Designing a minibinder against a mycobacterial Rieske domain

The target is a Rieske domain-containing protein from an unclassified Mycobacterium, and the sequence used may be just one domain of it.

Target sequence: MTAADAGRWQAVLGDATALPAEGQSCVYEADGRRIAVFNVGGELHAIDDTCTHRPASLSEDGELDDGVLVCGWHGSMFELATGKNVGPPACDALRTYDLEIDDSVLAVERG

Starting binder, a 76-residue minibinder: GNYYNMTREEFEKLVKEVKAIRIMKREPPVYKKKLSDGRTVYMKLEDGKLYAWLRDGGDYEGLTFEEMKELVLKNQ

Backbone model:
Amino acid sequence: MTAADAGRWQAVLGDATALPAEGQSCVYEADGRRIAVFNVGGELHAIDDTCTHRPASLSEDGELDDGVLVCGWHGSMFELATGKNVGPPACDALRTYDLEIDDSVLAVERG
Amino acid sequence: GNYYNMTREEFEKLVKEVKAIRIMKREPPVYKKKLSDGRTVYMKLEDGKLYAWLRDGGDYEGLTFEEMKELVLKNQ
Repeated sequence: MTAADAGRWQAVLGDATALPAEGQSCVYEADGRRIAVFNVGGELHAIDDTCTHRPASLSEDGELDDGVLVCGWHGSMFELATGKNVGPPACDALRTYDLEIDDSVLAVERG
Repeated sequence: GNYYNMTREEFEKLVKEVKAIRIMKREPPVYKKKLSDGRTVYMKLEDGKLYAWLRDGGDYEGLTFEEMKELVLKNQ
């Protein structure tokens, strides 16, 4: 799927039954991107899985502390809900995605 | 960014004295100290260098060692 309809990148990630349960995360590969989905307090947050500093996996090698995702390689920090970089050495935000869920899960890149 | 040269032993003494909490089990160690005003100071030791920064909502700014100490002591 392309971003033609929304003017933004979008892709179907998979079946809605594969979404993570509370306190868990999953990684999806879609159209050349690795996208991590975190379930925190019953809310789903979708972000790029790759740290913007180095190619660390944030879901596999990171730790989540009070809504802040800390990269396990060098400690770069990102606010999960917004993707905003909130700690060095990274200096760029993560891309974030809105999820549209029915029988399948569609990711639409935010802003 | 700003950093201050510090040994691992000096860093461990610092984070204990200010009662910071470790938030990264992997290396490099990262600690946080939540201030009474709701802001959070972070401290990381990497390759003998202390990095510190202040998070205020969705933004952050790097701190010198002296700025970090002033914030932690003033807002205990």

The site on the target combines an acidic group (D61, E63, D65, D66 and E79) with a largely nonpolar stretch of strand surface (V68, V70, G75 and M77). Two loops border it, one carrying G72 to H74 and the other K84 to P89. The binder faces this site with a loop and four strands.

All structures here are computed rather than measured, as is every gain, loss or tie in binding. Each variant is made from, and compared with, the best design so far, called the reference. Mutations always refer to the binder.

1. The Y42I, Y60T variant is predicted to engage the target far less strongly than the starting design. In that design, binder Y42 on strand 2 lies against target M77, while Y60 on strand 4 covers the target loop from N85 to P88. The variant has no reliable modelled pose. Trading both rings for short, branched side chains probably removes too much contact surface, although the two mutations cannot be judged separately. The starting design remains the reference.

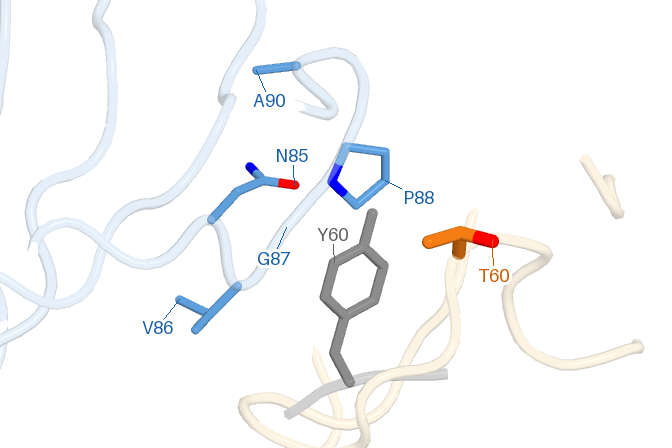
Y60T overlaid on the starting pose near target N85 to P88 and A90, with the old side chain in gray, the new one in orange and target residues in blue. The close-ups each come from a single predicted structure, whose polar contacts are dashed; the discussion ignores those that don't recur across predictions.

2. The M24N, Y60W variant should, by prediction, bind more tightly than the reference. In the binder loop, M24 rests on target E63, V70 and G72, whereas N24 only grazes E63 and V70. W60 keeps the contact with target V86, gives up N85, G87 and P88, reaches V68 and K84, and hydrogen-bonds to E79. Tryptophan offers a broad ring and an NH donor, which plausibly suits a spot where valines adjoin a carboxylate. Elsewhere, binder P28, V30 and Y42 gain contacts with target G75, M77 and V68, respectively, while binder K44, R55 and G58 lose some of theirs. Neither mutation can be credited alone, and both are carried forward.

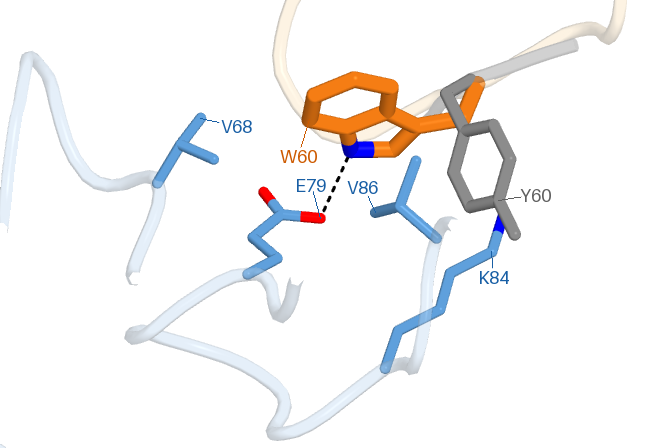
Y60W with target V68, E79, K84 and V86, the earlier binder overlaid on the new pose.

3. With P28L in place, the target is predicted to be engaged far worse than by the reference. P28, in the binder loop, sits against target H74 and G75, but leucine reaches only H74. Binder V30 also loses target M77, and W60 loses K84. Proline restricts the backbone, so it may hold the loop in a shape that fits closely against the glycine. P28 is retained.

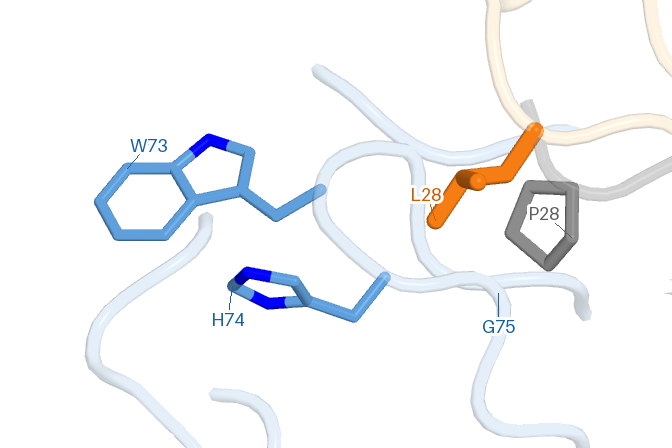
P28L beside target W73, H74 and G75.

4. Given K32Y, the variant is expected to fall far short of the reference in binding. K32, on binder strand 1, forms a salt bridge with target D65, and with tyrosine there the complex cannot be modelled with confidence. The likely cost is the loss of a positive charge facing an acidic edge, which a neutral ring cannot replace. K32 stays.

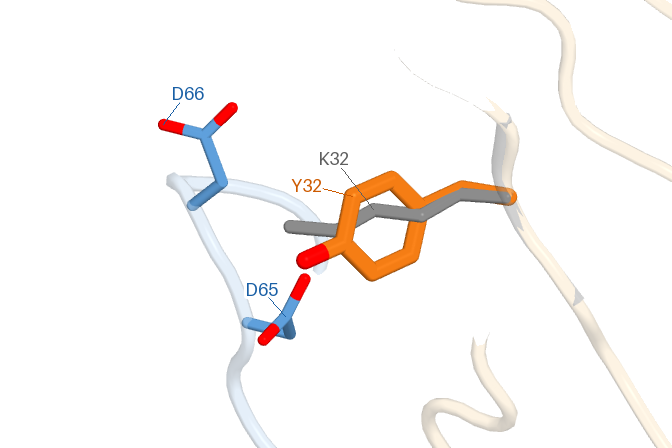
K32Y overlaid on the reference pose near target D65 and D66.

5. With Y42R in place, the binder is predicted to underperform the reference by a wide margin. Binder Y42 now contacts both V68 and M77 of the target, and the arginine variant finds no dependable pose. Although the site has many acidic residues, this part is nonpolar, and burying a charge here would probably be costly. The mutation is dropped.

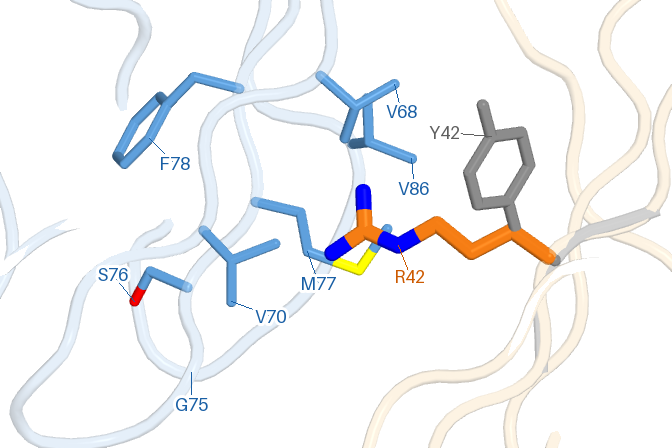
Y42R overlaid on the reference pose among target V68, V70, G75 to F78 and V86.

6. The R26L variant is computed to engage the target much less strongly than the reference. R26, in the binder loop, pairs with target D61 and lies against G72. Leucine preserves the G72 contact but cannot form the salt bridge, and binder W60 also loses target K84. This suggests that nonpolar contact is not enough at position 26 and that the charge matters. R26 is kept.

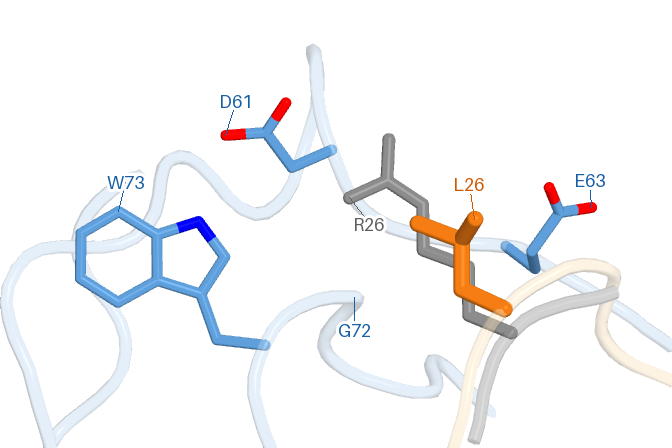
R26L with target D61, E63, G72 and W73.

7. The Y42N, W60E variant is expected to bind far less tightly than the reference. Binder N42 still touches target M77 but no longer V68. E60 makes no stable contact, so the packing of W60 on target V68, K84 and V86 disappears along with its hydrogen bond to E79. Binder V30 and Y51 also lose their packing, and new contacts from binder R26, K44 and E46 do not compensate. Stripping out both rings and placing an acid near target E79 could each be harmful, but their shares are unknown. Neither mutation is kept.

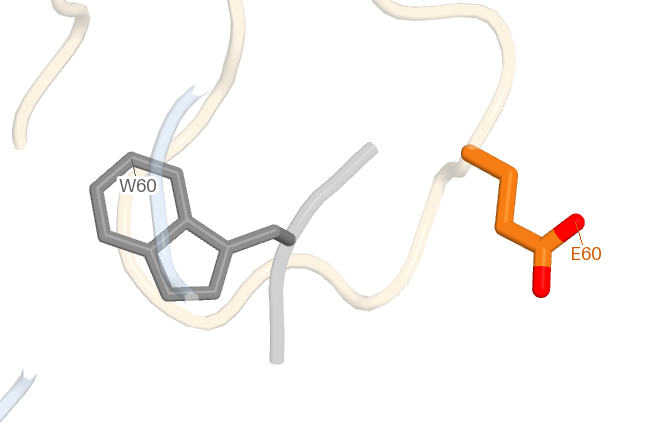
W60E, with the earlier binder overlaid on the new pose and no target residue near enough to draw.

8. With K25T in place, the modelled binder engages the target better than the reference does. K25, in the binder loop, rests against target E63 and hydrogen-bonds to it through the backbone. Threonine keeps both interactions and adds a side-chain hydrogen bond to E63, while neighboring R26 settles against target D61. The lysine forms no salt bridge here, so a short hydroxyl side chain that meets the carboxylate directly appears more useful than its charge. K25T joins the reference.

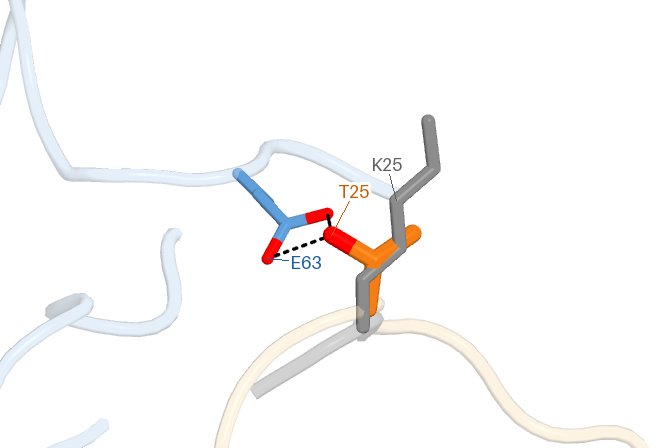
K25T beside target E63.

9. Given E27R, the variant is expected to fall short of the reference in binding. Binder E27, also in the loop, only brushes target G72 and W73. Arginine brushes the same residues and H74, without finding an acidic partner. The contacts do not explain the decline, but added positive charge is evidently no general remedy for this acidic target. E27 stays.

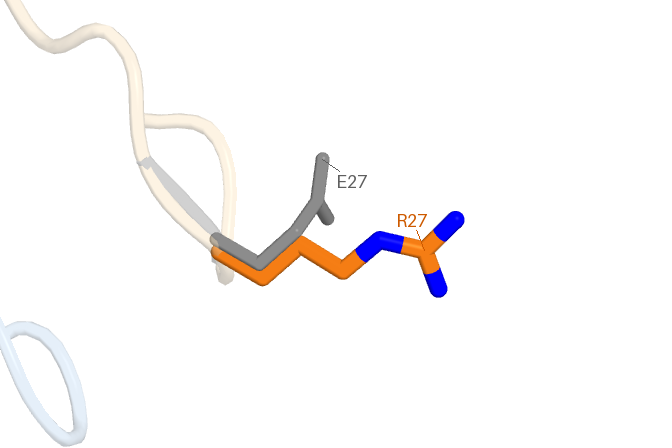
E27R, with no target residue near enough to draw.

10. With P28L introduced again, now alongside T25, the binder is predicted to underperform the reference severely. Leucine once more keeps target H74 and loses G75. Binder R26 gains a hydrogen bond to the backbone of target D61, but W60 loses its bond to E79. The same result in two backgrounds strengthens the inference that proline suits this loop position, and it is retained.

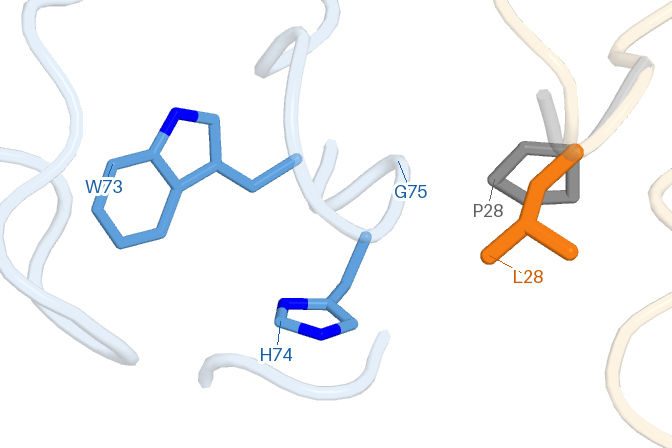
P28L in the T25 background, beside target W73, H74 and G75.

11. The R55E variant is predicted to engage the target far less strongly than the reference. In the reference, R55 on binder strand 3 forms a salt bridge with target D66 and hydrogen-bonds to its backbone. Glutamate does neither and lies against target V86 instead. The interface shifts as well: binder P28, V30 and Y42 lose target G75, M77 and V68, while K44 bonds to the H74 backbone and W60 reaches N85 and G87. Reversing the charge probably turns attraction to the acidic edge into repulsion. R55 is kept.

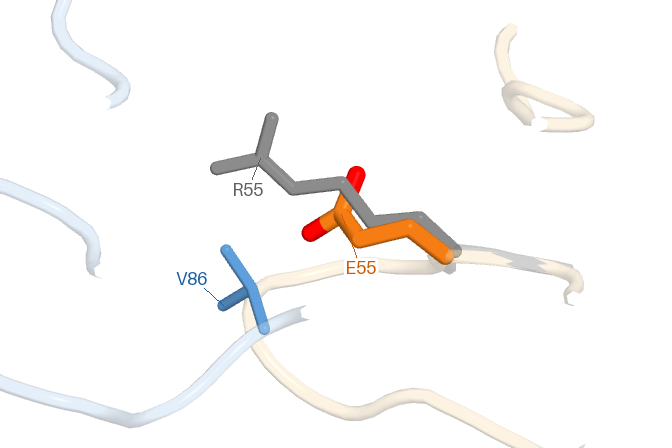
R55E near target V86, the earlier binder overlaid on the new pose.

12. The N24S variant should bind much less tightly than the reference, according to the prediction. Asparagine and serine at this binder loop position both make only glancing contact with target E63 and V70. Farther away, binder V30 loses target M77 and W53 loses V86. The local contacts do not account for so large an effect, though a change in loop conformation might. N24 stays.

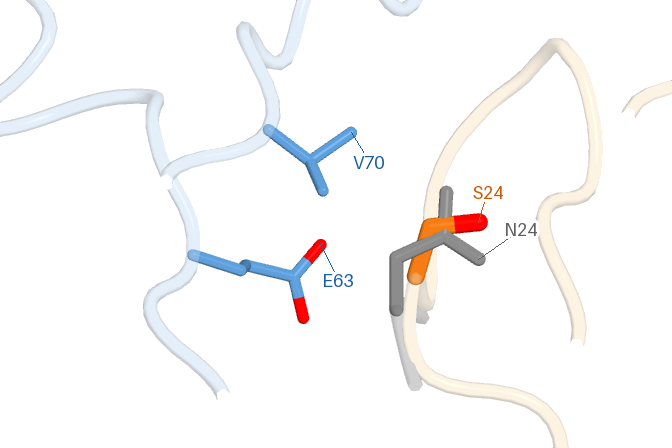
N24S near target E63 and V70.

13. With K32L in place, the computed engagement of the target is far worse than for the reference. Leucine cannot make the salt bridge from binder K32 to target D65, and no reliable pose emerges. An aromatic and an aliphatic replacement have now given the same result, which points to the missing charge as the common cause. The reference is unchanged.

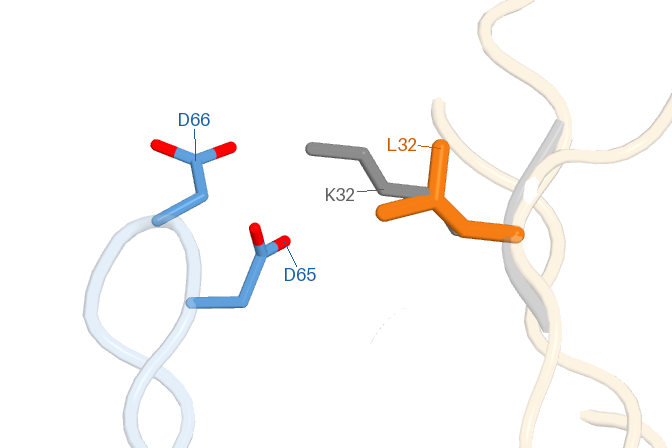
K32L overlaid on the reference pose near target D65 and D66.

14. Given T25H and R55H, the variant is expected to fall well short of the reference, with a large loss in binding. Binder H25 reproduces the hydrogen bonds and packing that T25 makes with target E63. H55 loses target D66 and rests on V86, with the same wider rearrangement seen for R55E. The contacts cast suspicion on position 55, since histidine is shorter than arginine and mostly uncharged, but neither mutation is tested alone. Both are dropped.

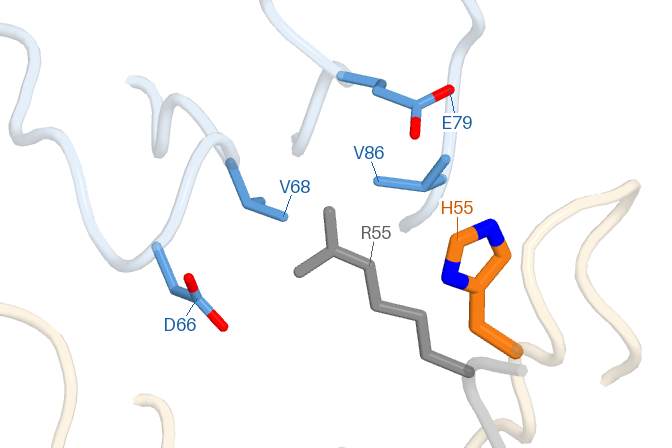
R55H with target D66, V68, E79 and V86.

15. With R55K in place, the binder is predicted to underperform the reference greatly. Lysine preserves the positive charge yet hardly reaches target D66, losing both the salt bridge and the backbone hydrogen bond. Binder W53 also loses target V86. Charge alone therefore seems insufficient. Taken together, the variants at 55 suggest a need for the reach of arginine and its guanidinium group, which can donate hydrogen bonds in several directions. R55 remains.

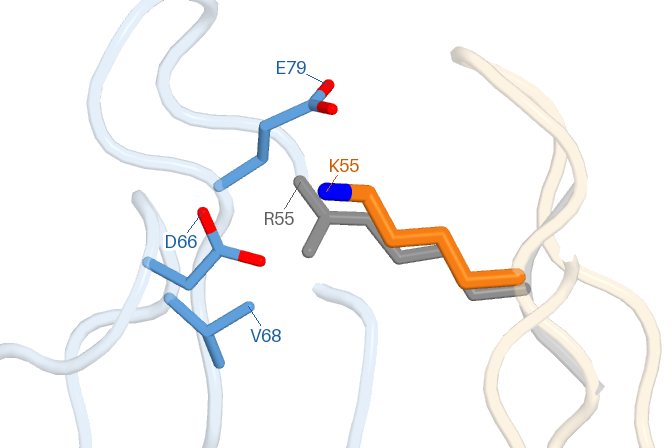
R55K with target D66, V68 and E79.

16. The Y51I variant is predicted to engage the target about as strongly as the reference. Y51, on binder strand 3, lies against target P88, which isoleucine only skims. Binder R26, P28 and V30 lose packing on target G72, G75 and M77, while K44, R55 and W60 gain contacts with H74, V86 and N85. These changes may offset one another, and the ring at 51 appears dispensable. With no clear gain, Y51 is kept.

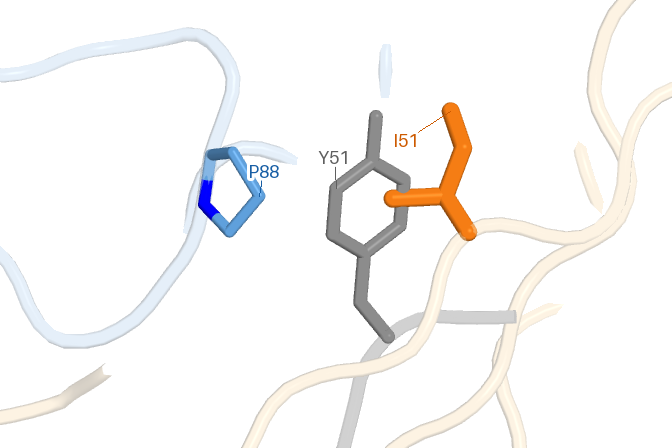
Y51I beside target P88.

17. The I23V variant is expected to bind about as well as the reference. I23, in the binder loop, touches target D65 and V70, and the shorter valine keeps only D65. Binder R55 gains contact with target V68, while W53 loses a hydrogen bond to the V86 backbone. Position 23 seems to tolerate a slightly smaller nonpolar side chain, but I23 stays in the reference.

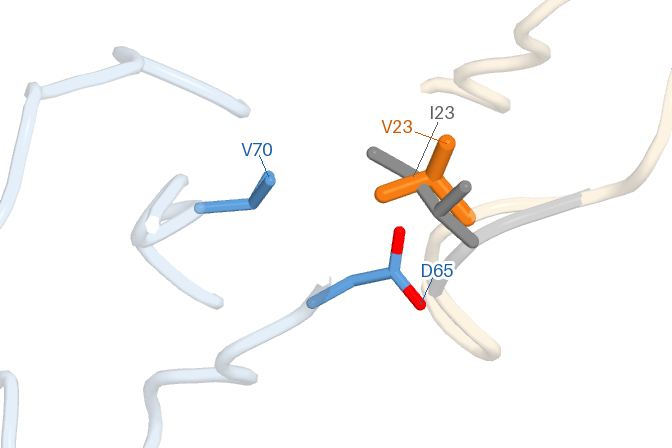
I23V with target D65 and V70.

18. With K44Y in place, the target is predicted to be engaged far worse than by the reference. K44, on binder strand 2, lies against target G75 and hydrogen-bonds to the backbone of G75 and P88. The tyrosine variant yields no trustworthy pose. A slender, flexible lysine can bring its amino group to carbonyls on both segments, whereas a rigid ring probably cannot and may crowd the space. K44 is retained.

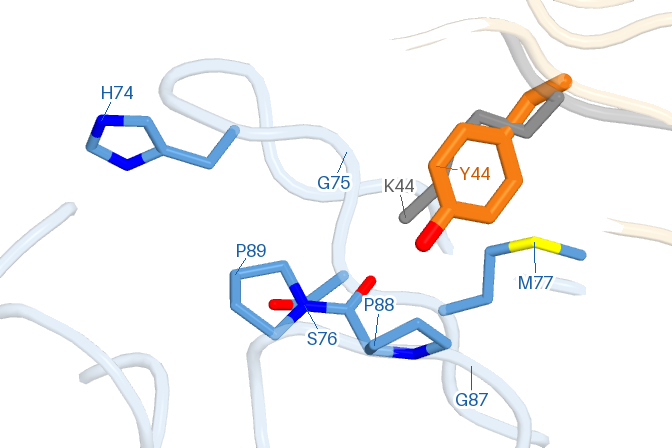
K44Y overlaid on the reference pose near target H74 to M77 and G87 to P89.

19. Given V30I, the variant is expected to surpass the reference in binding. V30, on binder strand 1, touches only target M77, while isoleucine extends to V70 and G75 as well. The extra carbon probably fills space over this nonpolar patch while preserving the branched shape that suits a strand. Binder R26 loses its packing on target D61 but keeps the salt bridge, and W53 loses its hydrogen bond to the V86 backbone. V30I is carried forward.

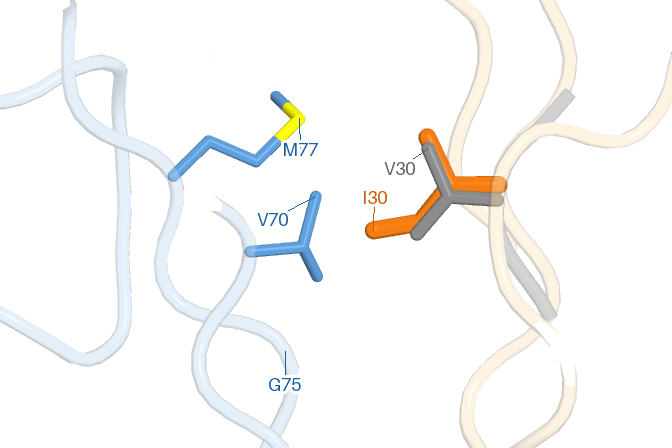
V30I with target V70, G75 and M77.

The best design overall carries M24N, K25T, V30I and Y60W. It is predicted to bind far better than the starting design, and its interface is modelled with confidence.

Final sequence: GNYYNMTREEFEKLVKEVKAIRINTREPPIYKKKLSDGRTVYMKLEDGKLYAWLRDGGDWEGLTFEEMKELVLKNQ

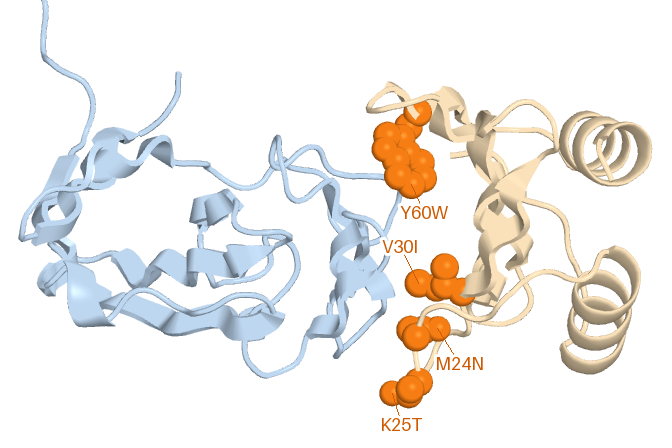
The final complex, with the target in pale blue, the binder in pale orange and the side chains that differ from the start as orange spheres.

For this target, the predictions favor a nonpolar center surrounded by precisely placed polar groups. In the center, binder I30 covers target V70, G75 and M77, Y42 meets V68, and W53, which is not varied, lies on M77, V86 and G87. Binder W60, introduced together with N24, spans target V68 and V86 and hydrogen-bonds to E79. Along the acidic edge, the favored pairings are binder R26 with target D61, K32 with D65, and R55 with D66 and E79, plus the hydroxyl of T25 with E63. Binder K44 supplies a slim donor for the target backbone at G75 and P88, and P28 fits against H74 and G75.

The predictions disfavor uncharged replacements at binder positions 26, 32 and 44, any tested substitute for arginine at 55, a charge at 42, and removal of both rings at 42 and 60. They also argue against leucine at 28 and, for less evident reasons, serine at 24 and arginine at 27. Positions 23 and 51 are more forgiving, each accepting a smaller nonpolar side chain with little change in predicted binding.